# Changes to a minibinder against a Nocardia MarR family regulator

The binder covered a largely helical surface of a MarR family transcriptional regulator from Nocardia, where nonpolar side chains lay among acidic and basic ones. The starting design had 63 residues and three helices. All structures were computer models, and their effects on binding were predicted rather than measured.

Target sequence: MTRTCSSNGHTRTHNSSVRRTGRYSPESVRPTYIVSLCNNSGVQQTQVTTPDDIVVNLLVTAGRLTRLAGVISGEELPRAVMRALAVLDEHGAVRVSEFARIDRCSQPAATALIARLVADGYATRRSDPADSRAVLVELTPSGRDRLTAARRAFGAAIVSRLTGFDQARLARMDADMSELLEALKTAARQ

Starting binder: SESELKSFLTSLVVKLAKVFSEDDEDVDDDEKEAAKSFAEAAKKAKSAKEALDILLSFLNFFQ

Structure prediction before any mutation:
């Protein structure tokens, strides 16, 4: 089922463990493997860290850092809007149906999100030259500038609060993450 | 191998989806449902490239 593009939170968890630990605290991060072992095998070792568990934790941590940067920087746009800007920046002009497929939301949700972007001046609609019934959506210069400004603000917000992370350390982290991404892209091409 | 890489990437999406569906305070019910949808799509992926695209879309969604 295709999910809506909206990211607005409406609900509480059904899990009884709400508020046990803070999500932004290092102490609240737990290996996923521990939970699985308890569920599948009864009595097990409390912790086994495998390479894929390390990658999972890395990706979860990266997502949490990005969300935290948005909070610290005071980002006013909803996450769905920021995500849409990123999709259009990466893919260029796309049809609404292609946007919905990339963002994995329903076409009505994609239409509403795109209408928001157009109203804010961040995107435009135009006829597809190949099919006059199709509408293409693409970023305006204002939309691209808004995304660039947000990304810079996210970085500045994180850096302003760091100690012990000099430029060389940050550059090595960036290089390692970039190398991992490129290795996966290369491997996926065969 | 292609099959091994696809299985690895599918496993990553499934594990990430489990983490995000269990993280109540920062993830709403619509986002939890999206996490499950990404996991199901990854299980149906026909290639490592498709599984990687799904993983990257997941990460973009949960930024």
């Amino acid at each position: 089922m295709t999910r809506t593009c909206s990211s607005n939170g409406h609900t509480r968890t059904h899990n009884s463990s709400v508020r046990r630990t803070g999500r932004y605290s290092p102490e609240s991060v737990r290996p996923t493997y521990i939970v699985s072992l308890c569920n599948n095998s009864g009595v097990q070792q409390t912790q086994v860290t495998t390479p894929d568990d390390i990658v999972v934790n890395l990706l979860v941590t990266a997502g949490r850092l990005t969300r935290l940067a948005g909070v610290i920087s005071g980002e006013e746009l909803p996450r769905a809007v920021m995500r849409a800007l990123a999709v259009l920046d990466e893919h260029g002009a796309v049809r609404v149906s292609e946007f919905a497929r990339i963002d994995r939301c329903s076409q009505p949700a994609a239409t509403a999100l795109i209408a928001r972007l157009v109203a804010d001046g961040y995107a435009t609609r135009r006829s597809d030259p190949a099919d006059s019934r199709a509408v293409l959506v693409e970023l305006t210069p204002s939309g691209r500038d808004r995304l660039t400004a947000a990304r810079r603000a996210f970085g500045a917000a994180i850096v302003s609060r760091l100690t012990g992370f000099d430029q060389a350390r940050l550059a090595r982290m960036d290089a390692d993450m970039s190398e991992l991404l490129e290795a996966l892209k290369t491997a996926a091409r065969q | 191998s292609e099959s091994e890489l696809k299985s690895f990437l599918t496993s990553l999406v499934v594990k990430l989806a489990k983490v995000f569906s269990e993280d109540d305070e920062d993830v709403d019910d619509d986002e939890k449902e999206a996490a499950k949808s990404f996991a199901e799509a990854a299980k149906k992926a026909k290639s490592a490239k498709e599984a990687l695209d799904i993983l990257l879309s997941f990460l973009n969604f949960f930024q």

Each mutant was compared with the parent, the best design up to that point. Residues belong to the binder unless labelled as the target's.

## F20L

F20L, when placed in the parent, left predicted binding where it was. In helix 1, F20 had rested against target V60, whereas leucine found no steady partner. The binder shifted and lost the contact of A48 with target A188, but L12 reached target D52 and D26 formed a salt bridge with target R64, possibly compensating. F20 was retained.

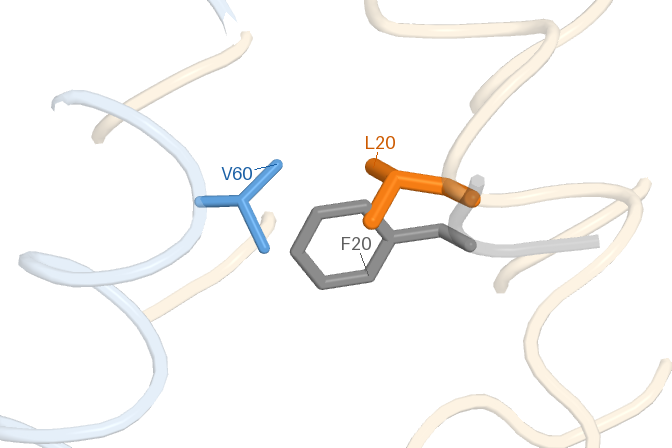
F20L beside target V60, with the old side chain gray, the new one orange and target residues blue. Each close-up shows one of several predicted models, with close polar atoms joined by dashes; the text counts only contacts that most of the models share.

## F8W

Taken on its own, F8W appeared binding-neutral in the model. In helix 1, F8 had lain against target D52. In a shifted pose, tryptophan, whose ring carries an NH donor, hydrogen-bonded to that aspartate and met target L184. The added contacts brought no evident advantage, and the change was dropped.

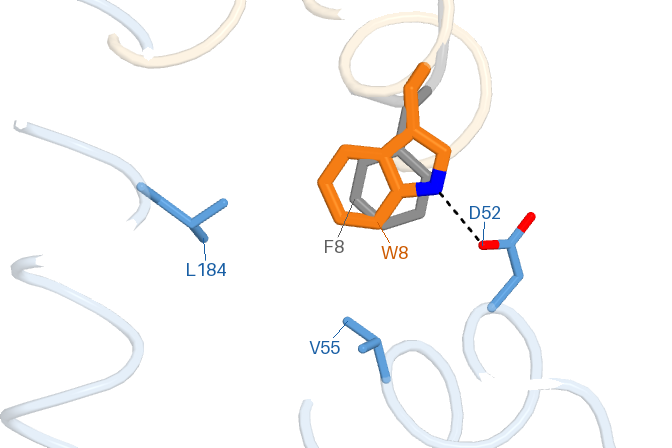
F8W with target D52, V55 and L184.

## L16I and D26R

Scoring L16I with D26R suggested unchanged predicted binding. The binder shifted, and I16 in helix 1 kept its contact with target L59 while adding target V60. In the loop, R26 preserved the backbone hydrogen bond to target R67 but pressed against the similarly charged target R64. Packing and repulsion may have cancelled; neither change was kept.

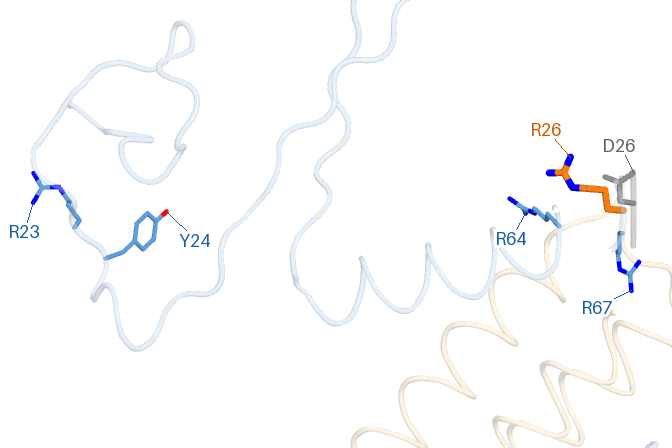
D26R with target R23, Y24, R64 and R67.

## K49E and F61Y

Placed together in the parent, K49E and F61Y shifted predicted binding favorably. In helix 3, K49 had leaned on target A188, while E49 only grazed target A188 and R189 in an altered pose. Y61 stayed against target R83 but lacked the backbone hydrogen bond of F61. A negative charge near target R189 plausibly helped, although neither change was tested alone. Both were carried forward.

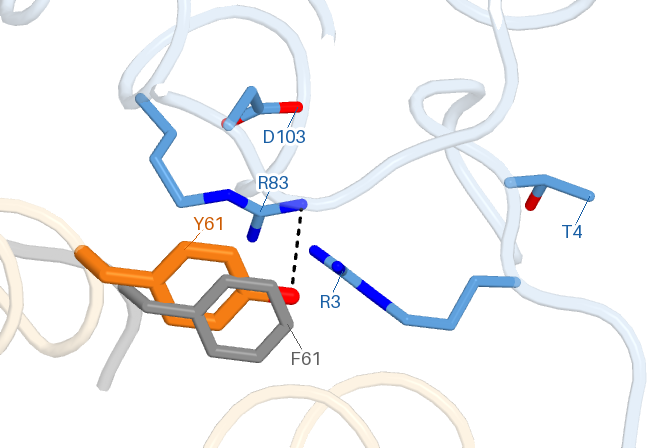
F61Y with target R3, T4, R83 and D103.

## A34Y

By itself, A34Y appeared to disfavor modelled binding strongly. In helix 2, A34 had just brushed target R104. The mutant could not be placed reliably on the target, so its contacts were unknown; there may have been too little room for a ring. Alanine was retained.

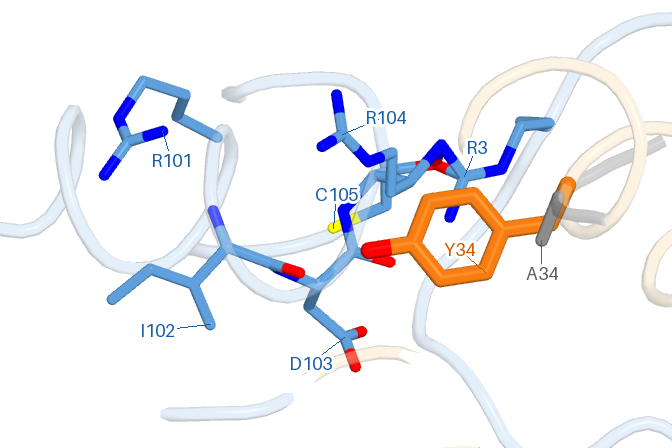
A34Y overlaid on the parent's pose, with target I102, D103 and R104.

## L5M

Scoring L5M pointed to better predicted binding. In helix 1, L5 had contacted target A187 and A188, whereas methionine kept only the former. Its flexible, unbranched chain may have fitted more easily, but the contacts did not explain the gain. M5 entered the parent.

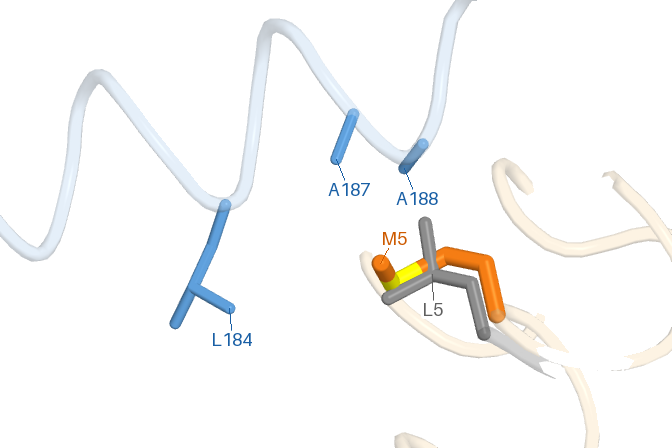
L5M with target L184, A187 and A188.

## E25D

E25D, introduced into the parent, shifted predicted binding unfavorably. Loop residue E25 had lacked a steady partner, and the shorter aspartate formed a salt bridge with target R19. That new pairing did not account for the decline, and the change was discarded.

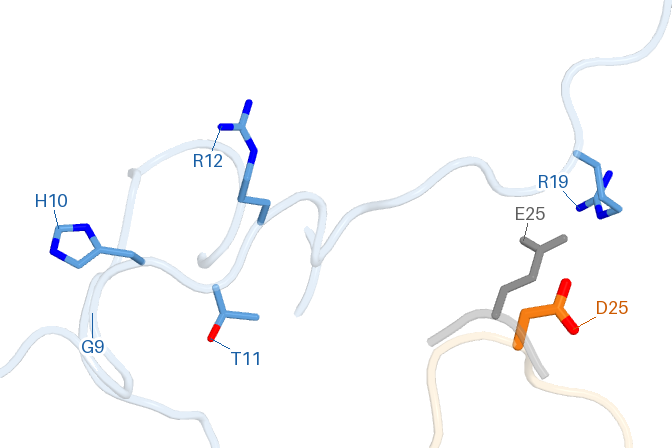
E25D with target H10, R12 and R19.

## F20Y

Taken alone, F20Y appeared to favor binding in the model. Whereas phenylalanine had sat against target V60, tyrosine only skimmed target L59, V60 and G63. Its hydroxyl may have suited a partly exposed site, though these light contacts left the cause unclear. Y20 was kept.

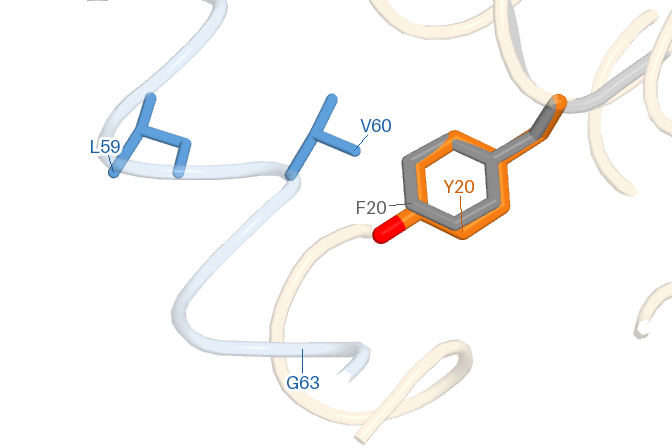
F20Y with target L59, V60 and G63, the earlier binder overlaid on the new pose.

## E31Q

Scoring E31Q suggested much poorer predicted binding. In helix 2, E31 had formed salt bridges with target R67 and R79; glutamine, similar in size but neutral, scarcely reached the latter. D26 also lost its backbone hydrogen bond to target R67. New links from K15 to target D53 and from N60 to the backbone of target R83 evidently did not compensate. E31 stayed.

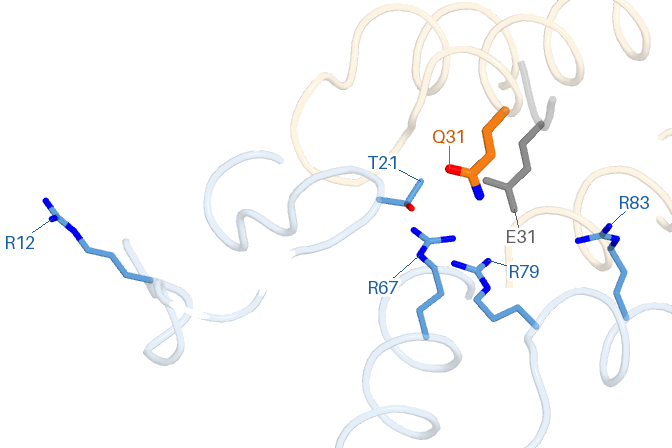
E31Q with target R67, R79 and R83.

## D28L

In the parent, D28L moved computed binding unfavorably. This loop position traded a faint contact with target H14 for an equally faint one with target R79 as the binder shifted. Losing a negative charge near basic target residues may have mattered, but the contacts were inconclusive. The change was dropped.

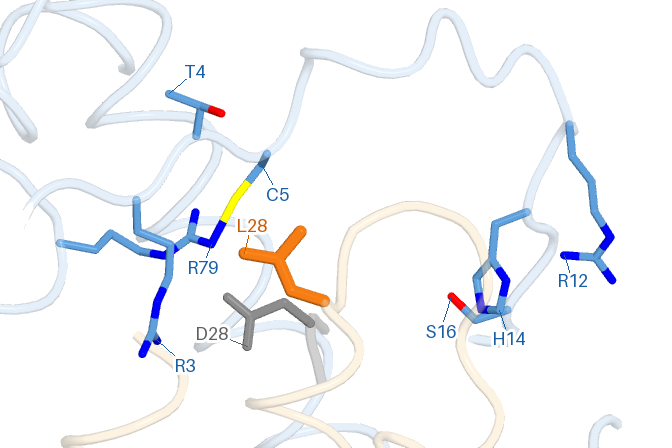
D28L with target R12, H14 and R79.

## D23Q

On its own, D23Q appeared neutral for predicted binding. The loop aspartate had formed a salt bridge with target R64, which glutamine only brushed. That bridge therefore seemed dispensable, as solvent-exposed ion pairs often are. The parent remained unchanged.

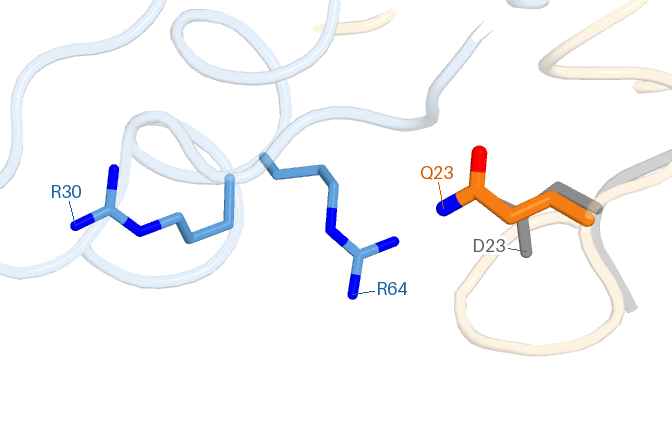
D23Q with target R30 and R64.

## E31A

Scoring E31A indicated a large loss of predicted binding. Alanine gave up the salt bridges to target R67 and R79 and held no steady contact. The binder shifted, and D26 paired with target R64 but lost its backbone hydrogen bond to target R67. Together with E31Q, this implied that the position needed its negative charge. E31 was again retained.

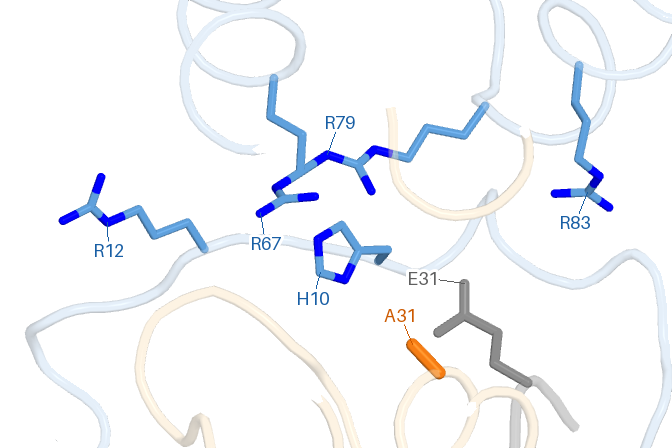
E31A with target R67, R79 and R83.

## F8L

F8L, when placed in the parent, shifted modelled binding favorably. By this stage F8 only grazed target D52 and L184, and leucine grazed just the aspartate. The smaller side chain may have let helix 1 settle as the pose changed, although direct contacts offered no explanation. L8 was carried forward.

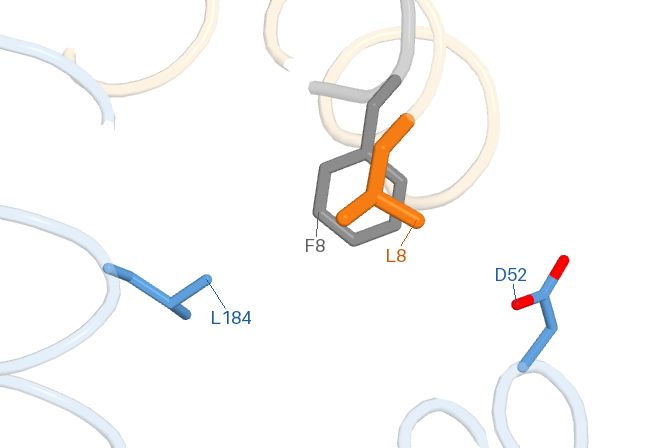
F8L with target D52 and L184.

## L16G

Taken by itself, L16G appeared binding-neutral in the prediction. Leucine had lain against target V56 and L59, while glycine scarcely reached target V56 and V60. The binder moved, and Y20 settled against target V60 and hydrogen-bonded to its backbone, perhaps offsetting the missing side chain. L16 stayed.

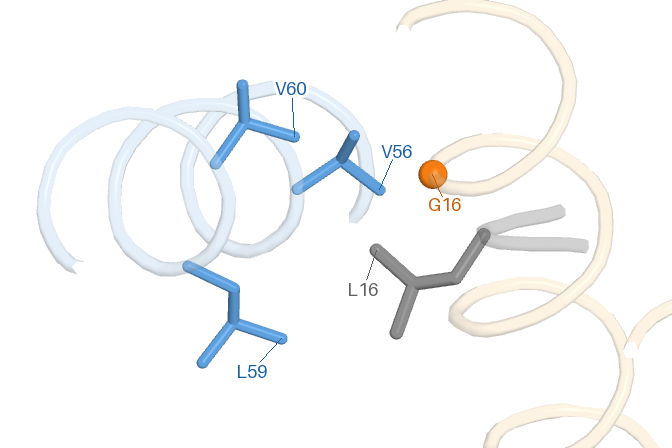
L16G with target V56, L59 and V60.

## N60I

Scoring N60I suggested better predicted binding. In helix 3, asparagine had made only glancing contact with target A86 and V87. In a shifted pose, isoleucine nestled against target A86 and E90. Its nonpolar branches probably suited the alanine methyl and the hydrocarbon part of the glutamate. I60 was kept.

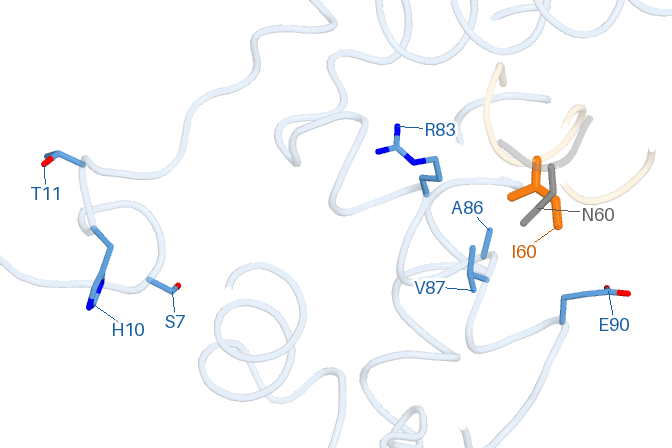
N60I with target R83, A86, V87 and E90.

## L5M, F8L, F20Y, K49E, N60I and F61Y combined

The best design carried these six changes. It was predicted to bind far better than the starting binder, and its interface was modelled with confidence.

Final binder: SESEMKSLLTSLVVKLAKVYSEDDEDVDDDEKEAAKSFAEAAKKAKSAEEALDILLSFLIYFQ

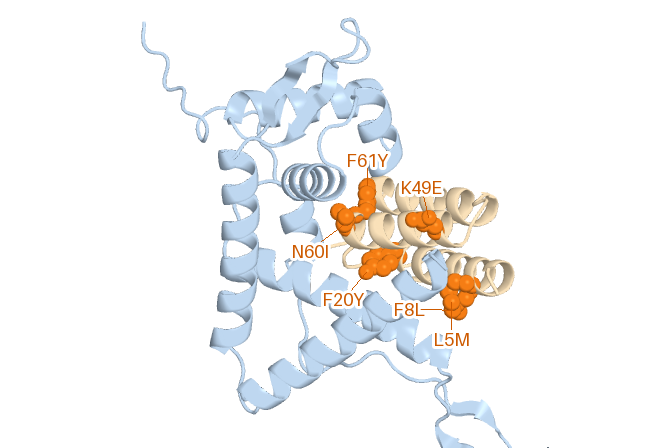
The final complex, with the target pale blue, the binder pale orange and the changed side chains as orange spheres.

The predictions most clearly favored a negative charge at position 31, where glutamate bridged target R67 and R79. Nonpolar side chains supplied much of the remaining interface: L12, L16 and V19 covered target V55, V56, L59 and V60, while M5, A48 and L52 covered target L184, K185, A187 and A188. Some contacts seemed replaceable, since L16G and D23Q were tolerated.

The models also preferred methionine at 5, leucine over aromatic rings at 8, tyrosine at 20 and nonpolar isoleucine at 60, although L8 and Y20 ended without firm target contacts. E49 and Y61 were favored as a pair, with E49 finally forming a salt bridge to target R189 and Y61 lying against target R83 and D103. Above all, the predictions argued against neutralizing E31 or placing a bulky tyrosine at 34, and less strongly against shortening E25 or replacing D28 with leucine.